# Mutating an antibody Fv against a HicB family antitoxin

The target is a type II toxin-antitoxin system HicB family antitoxin from Alphaproteobacteria.

Target sequence: MIKYRVKLEPDDNDTVLVTAPDFPGVITFGDTREEALHHAVGAFREMIAAKIHNKEPIPAPSKIKKGEPFIVLPLQTEMKVRLYQSMMDKGVRKAELARRMKLHRQEVERILDFHQSTSLNKIESAFAALGQSLQIEVTETV

Starting Fv, numbered sequentially along each chain: VH: QVQLVQSGAEVKKPGASVKVSCKASGYKLTDDFMHWVRQAPGQGLEWMGEIYTPSGKTNYNEKFKSRVTMTRDTSTSTVYMELSSLRSEDTAVYYCAREDDDKGLDLWGQGTTVTVSS VL: DIQMTQSPSSLSASVGDRVTITCRASQGIDSFLAWYQQKPGKAPKLLIYSASSLQTGVPSRFSGSGSGTDFTFTISSLQPEDIATYYCQQFYSLPFTFGQGTKLEIK

Here is the predicted structure of the unmutated complex.
């Protein structure tokens, strides 16, 4: 699970401003606390996609203090981030992954696209092709 | 401006080693593979190997594997290629080149001429 | 190793001609193929990636096609500045081999 702490502050227009101490450039707002946090998830995902596109490091989240607000990356977003990082750590190109998975290039491009939904079976197969397995932990919310 | 700047020309004797540098200017080495390609006078392009700059993991052409070492220094945005036990047939222009996301080599250094003469 | 064989090794053509160069892989490489232009005394320049995609800033007279083992590079209307040697390269499997090159001259 990837969590980023956030700061929620009142805005002059009775809106809620969200900033991310660990991820400069993530800034959004909403009409309520709940709406602002929802928009923040989207803002994080877009900023992560931009970091990867620009070949920049993704800022690591810091520890979340008791009572501190945070967002949780959607599970598929987290899995694609971890898959991409594992490919890079192992020096495995898209062509090599495609060959190991017996897929065409376009299929691998879709697996790694943050704007595409990918089945859990396919994501598991991608990690298996890298010699890795996924384990799932279910935790209480908030 | 984004460019790769290589070290200057080298003249070496047989049996010596050469180490060529390639510095990224206008951007930092990030999620890239950096390749080394050589070209003997009047000949075609020959792929020597690559390094994945974040991890330092290398893949060498078997032809050079016993004599080539590729390294990187992320703090200076520089990659290096060292070729040992030089022979006259190693006389070539040596290029570094960046690969972007399996799209081929989209940015090339200016080349470094290495001359091996007895 | 995947061998890349270009044809022809050299050719001469007139300004305005359509020029075609072929590249054949010794085994299937999907679309993991790039085309480069190298002018005398210069580093190679990427023209086409993924077999058919035009690199940013490359004139539209250049194009590529093919998948699997047979690939074609085309200049639709040859210009004087296109004097160069052209190379294909596969990015499917290590080592990432080049074709032997095609030298293009203008009559």
């Amino acid at each position: 699970m990837i969590k980023y702490r956030v700061k929620l502050e009142p805005d002059d227009n009775d809106t809620v401003l969200v900033t991310a101490p660990d991820f400069p450039g993530v800034i959004t707002f909403g009409d309520t606390r709940e709406e602002a946090l929802h928009h923040a998830v989207g803002a994080f995902r877009e900023m992560i996609a931009a970091k990867i596109h620009n070949k920049e490091p993704i800022p690591a989240p810091s520890k979340i203090k008791k009572g501190e607000p945070f967002i949780v990356l959607p599970l598929q977003t987290e899995m694609k981030v971890r898959l991409y990082q594992s490919m890079m750590d192992k020096g495995v190109r898209k062509a090599e992954l495609a060959r190991r998975m017996k897929l065409h290039r376009q299929e691998v491009e879709r697996i790694l696209d943050f704007h595409q939904s990918t089945s859990l079976n396919k994501i598991e197969s991608a990690f298996a092709a890298l010699g890795q397995s996924l384990q799932i932990e279910v935790t209480e919310t908030v | 401006q984004v460019q790769l700047v290589q070290s200057g020309a080298e003249v070496k004797k047989p049996g010596a080693s050469v180490k060529v540098s390639c510095k990224a200017s206008g951007y930092k080495l990030t999620d890239d593979f950096m390749h080394w390609v050589r070209q003997a006078p009047g000949q075609g392009l020959e792929w020597m190997g690559e390094i994945y700059t974040p991890s330092g993991k290398t893949n060498y052409n078997e032809k050079f594997k016993s004599r080539v070492t590729m390294t990187r220094d992320t703090s200076t945005s520089t990659v290096y290629m060292e070729l040992s036990s030089l022979r006259s047939e190693d006389t070539a222009v040596y290029y570094c080149a960046r690969e972007d996301d399996d799209k081929g080599l989209d940015l090339w250094g200016q080349g470094t001429t290495v001359t091996v003469s007895s | 190793d995947i061998q890349m064989t270009q044809s022809p090794s050299s050719l001469s053509a007139s300004v305005g001609d359509r020029v075609t160069i072929t590249c054949r892989a010794s085994q299937g490489i999907d679309s993991f193929l790039a085309w480069y232009q190298q002018k005398p005394g210069k580093a190679p320049k990427l023209l086409i990636y993924s077999a058919s995609s035009l690199q940013t800033g490359v004139p539209s007279r250049f194009s590529g096609s093919g998948s699997g083992t047979d690939f074609t590079f085309t200049i639709s209307s040859l210009q004087p500045e296109d004097i160069a040697t052209y190379y294909c390269q596969q990015f499917y499997s290590l080592p990432f081999t080049f074709g032997q090159g095609t030298k293009l001259e203008i009559k």

All structures and outcomes here are computed predictions, and none has been checked by experiment.

## Round 1: light-chain Asp30→Asn

How does the Asp30→Asn variant stack up against the starting design on predicted binding?

Result: Behind it. The mutation removes a negative charge from CDR-L1 while keeping the side chain's size. Neither design has a reliable modelled placement on the target, so contacts cannot explain the decline. The start remains the incumbent.

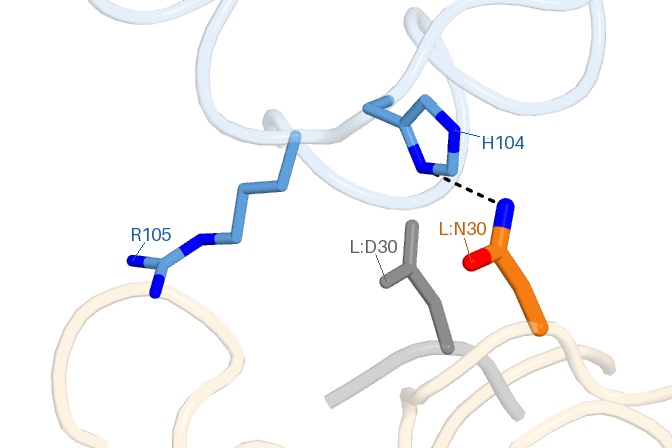
Light-chain Asp30→Asn near target His104 and Arg105, with the old side chain gray, the new one orange and target residues blue. These views use one predicted model apiece and draw its polar contacts as dashes; a bond that most other predictions lack is treated as absent in the text.

## Round 2: heavy-chain Asp101→Leu + Asp102→Gly

Is predicted binding lower or higher after Asp101→Leu + Asp102→Gly?

Result: Lower. CDR-H3 trades its neighboring aspartates for a hydrophobic side chain and a flexible glycine. The docking stays uncertain, leaving no trustworthy contacts to interpret, and the pair is dropped.

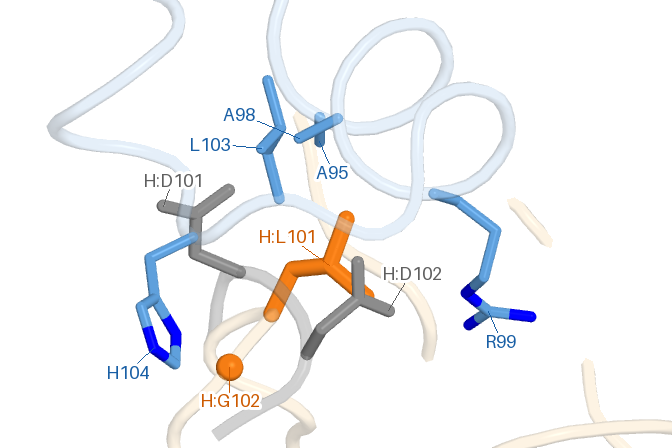
Heavy-chain Asp101→Leu + Asp102→Gly near target Ala95, Arg99 and His104, with the old binder overlaid on the new pose.

## Round 3: heavy-chain Ser55→Gly + Lys57→Asn

How would binding shift if the binder took on Ser55→Gly + Lys57→Asn?

Result: It is predicted to weaken. CDR-H2 loses a hydroxyl and a positive charge, but the Fv still has no settled position from which to read a cause. The incumbent stays.

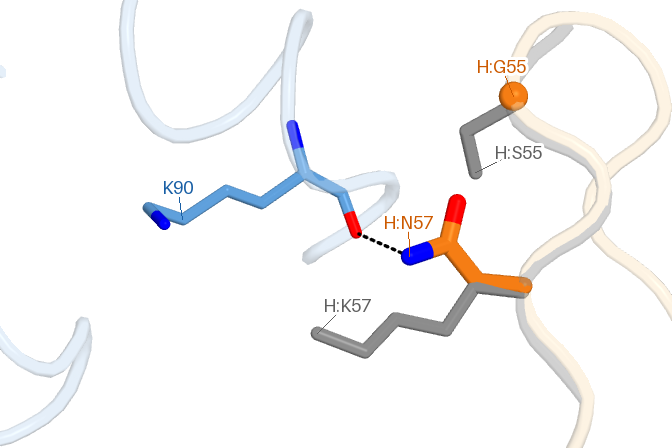
Heavy-chain Ser55→Gly + Lys57→Asn near target Lys90, with the old binder overlaid on the new pose.

## Round 4: light-chain Phe32→Tyr

Would Phe32→Tyr hurt how this binder sticks to the target?

Result: Yes, it is predicted to hurt. The mutation adds a hydroxyl to a CDR-L1 ring. With the placement still unresolved, the reason is unknown, and phenylalanine is retained.

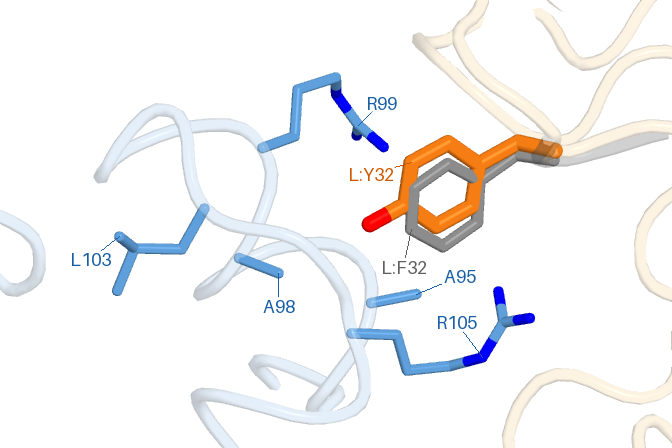
Light-chain Phe32→Tyr near target Ala95, Ala98 and Arg105, with the old binder overlaid on the new pose.

## Round 5: heavy-chain Asp31→Phe

If we introduce Asp31→Phe, should we expect the binder to improve?

Result: Yes, a large improvement is expected. The Fv now adopts a credible pose, with this CDR-H1 ring resting against target Pro57 and Met88. Those nonpolar side chains suit an aromatic ring better than a carboxylate, which is costly to pull out of water. Phe31 probably supplies a missing hydrophobic anchor, and this variant becomes the incumbent.

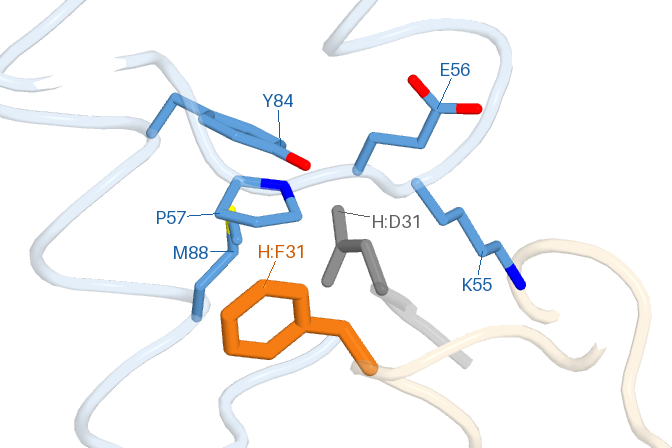
Heavy-chain Asp31→Phe with target Lys55, Pro57, Tyr84 and Met88.

## Round 6: heavy-chain Asp101→Gln

Would the Asp101→Gln variant be preferred over the incumbent for engaging the target?

Result: No; neither is predicted to bind better. Asp101 in CDR-H3 forms a salt bridge with target Lys94, whereas glutamine only grazes target Lys55. That lysine gains a salt bridge to heavy-chain Asp32 but also comes near the positive heavy-chain Arg98. The lost bridge seems either dispensable or compensated. The incumbent stands.

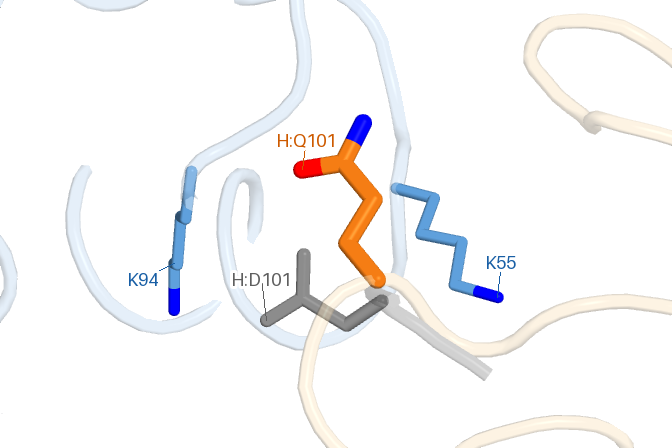
Heavy-chain Asp101→Gln with target Lys55 and Lys94.

## Round 7: heavy-chain Asp101→Trp + light-chain Ser93→Asp

How does the Asp101→Trp + Ser93→Asp variant stack up against the incumbent on predicted binding?

Result: Ahead of it. Trp101 gives up the salt bridge to target Lys94 and lies against target Lys55, Tyr84, Met87, Met88 and Lys94. A broad indole suits this mix of aromatic, methionine and lysine carbon surfaces. In CDR-L3, Ser93 only brushes target Arg99, while Asp93 forms a salt bridge with it, despite the nearby negative charge of target Glu96. Either mutation could drive the gain, and both are carried forward.

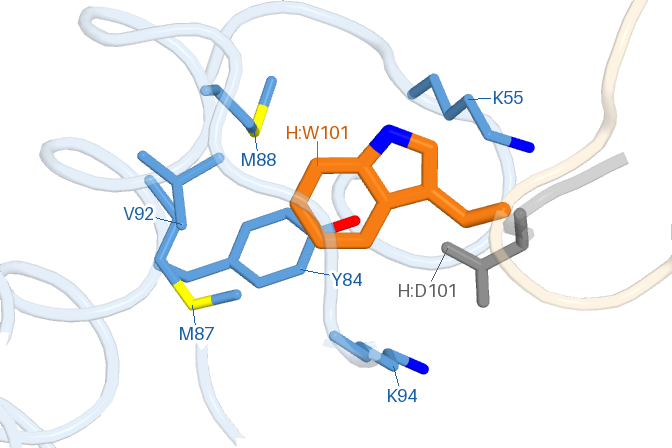
Heavy-chain Asp101→Trp with target Lys55, Tyr84, Met87, Met88 and Lys94.

## Round 8: heavy-chain His35→Arg + light-chain Phe96→Val

Is predicted binding lower or higher after His35→Arg + Phe96→Val?

Result: Lower. Both positions face target Arg93. His35 in CDR-H1 touches it lightly, and arginine there sets one positive charge beside another. Phe96 in CDR-L3 leans against it, while the smaller valine makes no lasting contact. Repulsion and lost packing are both plausible causes, and neither mutation is kept.

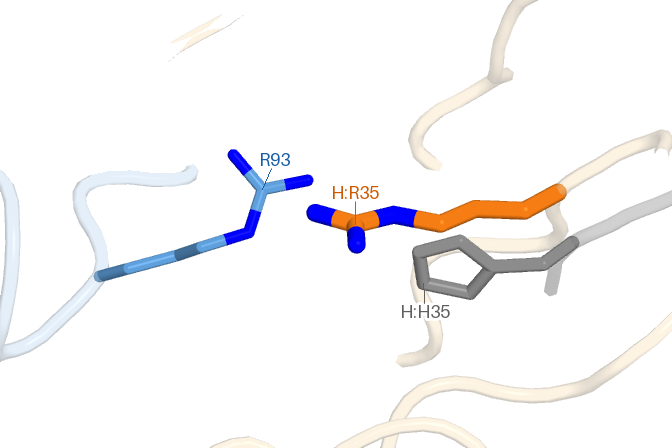
Heavy-chain His35→Arg with target Arg93.

## Round 9: heavy-chain Thr30→His + Phe33→Leu + Asp100→Glu

How would binding shift if the binder took on Thr30→His + Phe33→Leu + Asp100→Glu?

Result: It would likely weaken. In CDR-H1, His30 loses threonine's hydrogen bond to the target Lys55 backbone, and Leu33 keeps the ring's contact with target Arg93 but not Gly91. In CDR-H3, Glu100 fails to reproduce aspartate's salt bridge to target Lys55, so equal charge does not guarantee equal geometry. Heavy-chain Trp101 also slips off target Tyr84, Met87 and Lys94. The blame cannot be divided, and the incumbent stays.

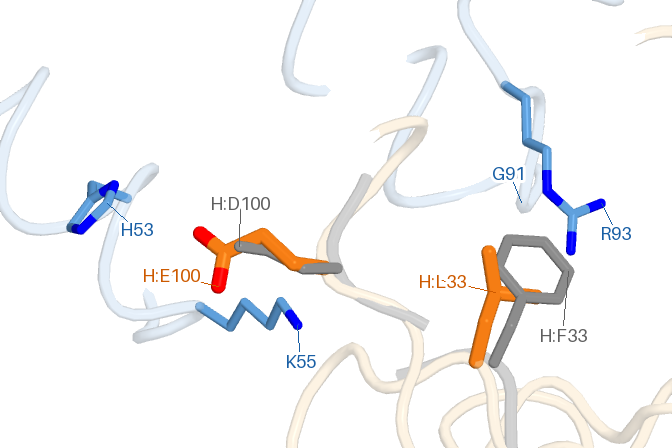
Heavy-chain Phe33→Leu + Asp100→Glu with target His53, Lys55, Gly91 and Arg93.

## Round 10: heavy-chain Pro54→Arg

Would Pro54→Arg hurt how this binder sticks to the target?

Result: No, likely no real effect. Pro54 in CDR-H2 has no consistent partner, while arginine reaches target Asp89 and forms a salt bridge. Meanwhile, heavy-chain Trp101 shifts toward target Gly91 and away from Tyr84, Met87 and Lys94. The changes may cancel, or the bridge may be worth little against competing water. The mutation is not adopted in this round.

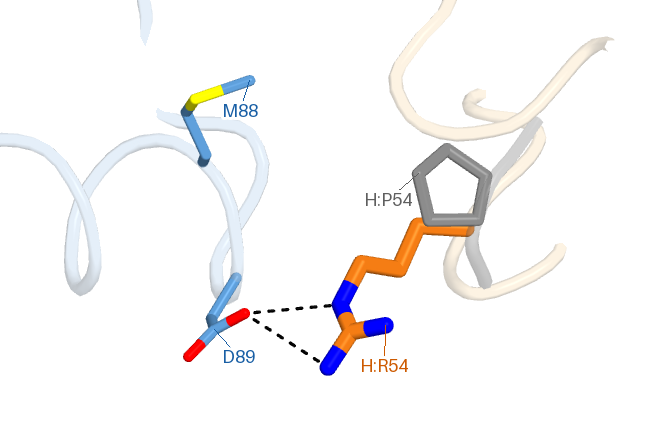
Heavy-chain Pro54→Arg with target Met88 and Asp89.

## Round 11: heavy-chain Phe31→Ile + Trp101→Ala + Asp102→Phe

If we introduce Phe31→Ile + Trp101→Ala + Asp102→Phe, should we expect the binder to improve?

Result: No, expect a steep decline. Ile31 preserves the ring's contacts with target Lys55, Pro57 and Met88. Ala101, however, loses target Tyr84, Met87 and Met88 and scarcely reaches the lysines. Phe102 exchanges a salt bridge to target Lys94 for packing against Lys94, Arg105 and Glu109. Removing the indole looks the likeliest cause, though it is not tested alone. The incumbent holds.

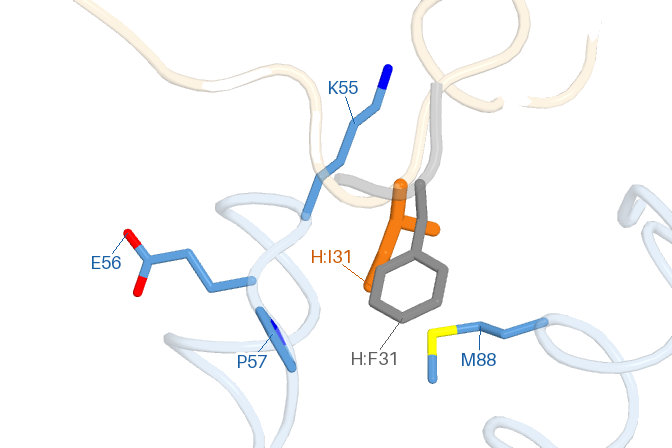
Heavy-chain Phe31→Ile with target Lys55, Glu56, Pro57 and Met88.

## Round 12: heavy-chain Phe33→Tyr + Glu99→Leu + light-chain Asp93→Gly

Would the Phe33→Tyr + Glu99→Leu + Asp93→Gly variant be preferred over the incumbent for engaging the target?

Result: No, the incumbent is predicted to bind far better. Tyr33 keeps its packing and adds a hydrogen bond to the target Gly91 backbone. But Leu99 in CDR-H3 cannot form glutamate's salt bridge with target Arg93, and light-chain Gly93 abandons target Arg99. Stripping acidic partners from these arginines probably outweighs the new bond, and the set is discarded.

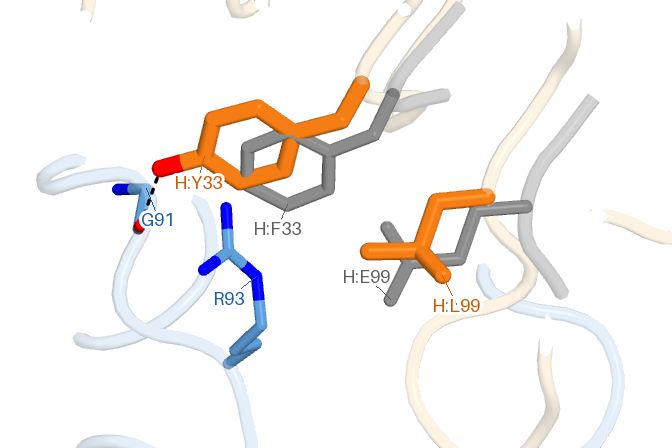
Heavy-chain Phe33→Tyr + Glu99→Leu with target Gly91 and Arg93.

## Round 13: heavy-chain Tyr52→His + Asp100→Ile + Asp102→Asn

How does the Tyr52→His + Asp100→Ile + Asp102→Asn variant stack up against the incumbent on predicted binding?

Result: Behind it. His52 in CDR-H2 retains tyrosine's hydrogen bond to the target Met88 backbone but no longer packs against that residue. Ile100 replaces a salt bridge to target Lys55 with nonpolar contact, and Asn102 replaces one to target Lys94 with a hydrogen bond to its backbone. Reduced packing, lost charge pairing or both may be responsible. The incumbent is unchanged.

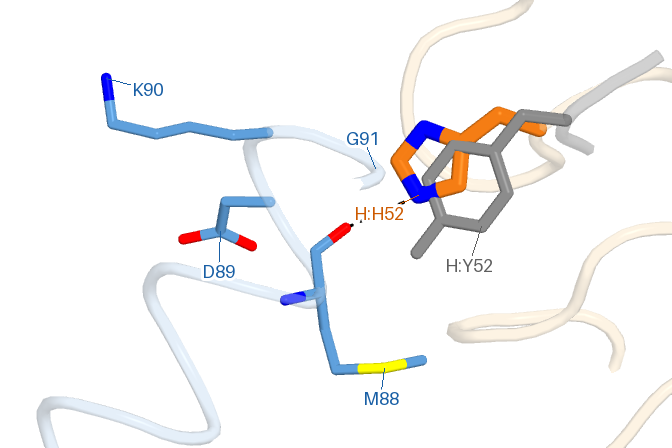
Heavy-chain Tyr52→His with target Met88, Asp89, Lys90 and Gly91.

## Round 14: heavy-chain Pro54→Arg + Asp102→Phe + Lys103→Glu

Is predicted binding lower or higher after Pro54→Arg + Asp102→Phe + Lys103→Glu?

Result: Higher. Arg54 again pairs with target Asp89. Phe102 settles against target His53, giving up aspartate's bridge to target Lys94 but also its unfavorable closeness to target Glu109. Lys103 has no stable contact, whereas Glu103 hydrogen-bonds to the backbone of target Lys94 and Ala95. These begin a helix, where free backbone NH groups welcome a carboxylate.

Elsewhere in the heavy chain, Trp101 gains target Ile52 and loses Met87, Thr30 meets target Pro57, Phe31 gains a backbone hydrogen bond to target Lys55, and Asp100 loses its bridge to that lysine. Since Arg54 alone is neutral, the CDR-H3 mutations probably contribute, separately or in combination. All three enter the new incumbent.

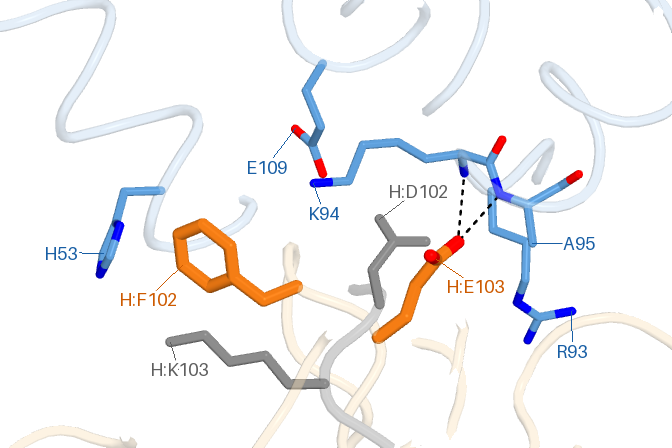
Heavy-chain Asp102→Phe + Lys103→Glu with target His53, Lys94, Ala95 and Glu109.

## Round 15: heavy-chain Glu99→Gly + light-chain Ser31→Arg + Ser50→Leu

How would binding shift if the binder took on Glu99→Gly + Ser31→Arg + Ser50→Leu?

Result: It would likely weaken sharply. Gly99 forfeits the salt bridge to target Arg93. In CDR-L1, Arg31 replaces a hydrogen bond to target Arg105 with charge repulsion, while Leu50 in CDR-L2 touches that arginine as serine does. Heavy-chain Thr30 and Phe31 also lose contacts along the target's Lys55–Pro57 loop. As in round 12, losing Glu99 accompanies a large drop, which suggests its importance without isolating it. The incumbent stays.

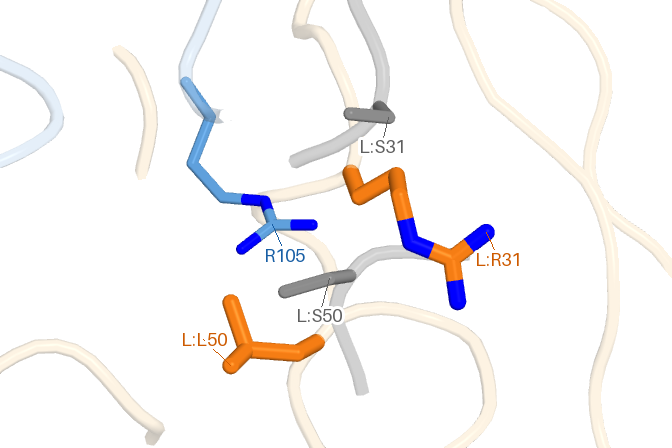
Light-chain Ser31→Arg + Ser50→Leu with target Arg105.

## Round 16: heavy-chain Phe102→His + light-chain Ser50→Val

Would Phe102→His + Ser50→Val hurt how this binder sticks to the target?

Result: Yes, it is predicted to hurt. His102 leaves target His53 to hydrogen-bond with target Lys55, while Val50 maintains contact with target Arg105. Heavy-chain Trp101 picks up target Gly91, Val92 and Arg93, but heavy-chain Thr30 and Phe31 again loosen their hold on the Lys55–Pro57 loop. That rearrangement may cost more than it gains, and neither mutation is kept.

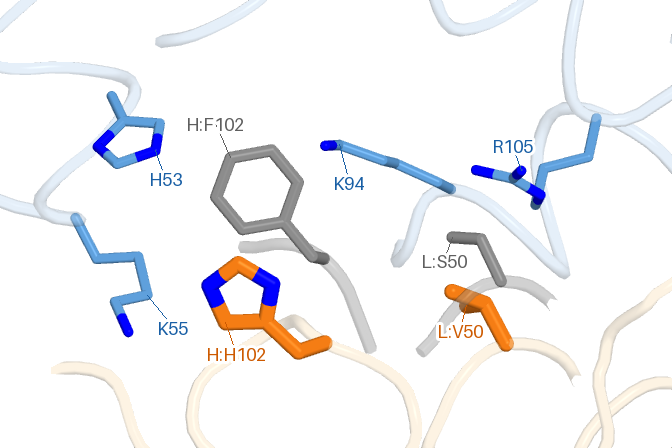
Heavy-chain Phe102→His + light-chain Ser50→Val with target His53, Lys55, Lys94 and Arg105.

## The final design

The best design comes from round 14. It carries heavy-chain Asp31→Phe + Pro54→Arg + Asp101→Trp + Asp102→Phe + Lys103→Glu and light-chain Ser93→Asp. Its interface is modelled with confidence, and its predicted binding far exceeds the start's.

Final sequence: VH: QVQLVQSGAEVKKPGASVKVSCKASGYKLTFDFMHWVRQAPGQGLEWMGEIYTRSGKTNYNEKFKSRVTMTRDTSTSTVYMELSSLRSEDTAVYYCAREDWFEGLDLWGQGTTVTVSS VL: DIQMTQSPSSLSASVGDRVTITCRASQGIDSFLAWYQQKPGKAPKLLIYSASSLQTGVPSRFSGSGSGTDFTFTISSLQPEDIATYYCQQFYDLPFTFGQGTKLEIK

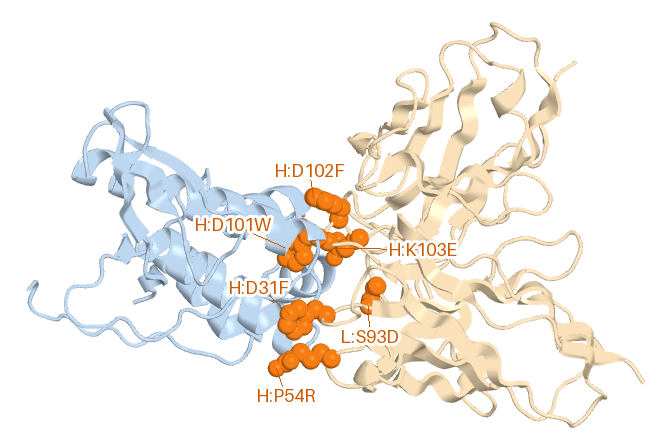
The whole final complex, with the target pale blue, the binder pale orange and side chains that differ from the start as orange spheres.

## What this target wants from a binder

The predictions favor large hydrophobic side chains around target Met88. Heavy-chain Phe31, the only mutation shown to help alone, covers target Pro57 and Met88. Heavy-chain Trp101 spans target Ile52, His53, Tyr84, Met88 and Leu112, flanked by lysines. Heavy-chain Tyr52 also meets target Met88, and heavy-chain Phe102 lies against target His53.

They also favor acidic or hydrogen-bonding partners for the target's arginines, supported by aromatic rings. Target Arg93 pairs with heavy-chain Glu50 and Glu99 and contacts heavy-chain Phe33 and light-chain Phe96. Target Arg99 meets light-chain Tyr92 and Asp93, while target Arg105 meets light-chain Asp30, Ser31, Phe32 and Ser50. Heavy-chain Glu103 engages the target backbone at Lys94 and Ala95.

Mostly on the evidence of combined mutations, the predictions disfavor shrinking the aromatic side chains, removing heavy-chain Glu99, or placing positive charges beside target Arg93 and Arg105. An added salt bridge or hydrogen bond is no assurance of better predicted binding, especially when nearby packing is lost.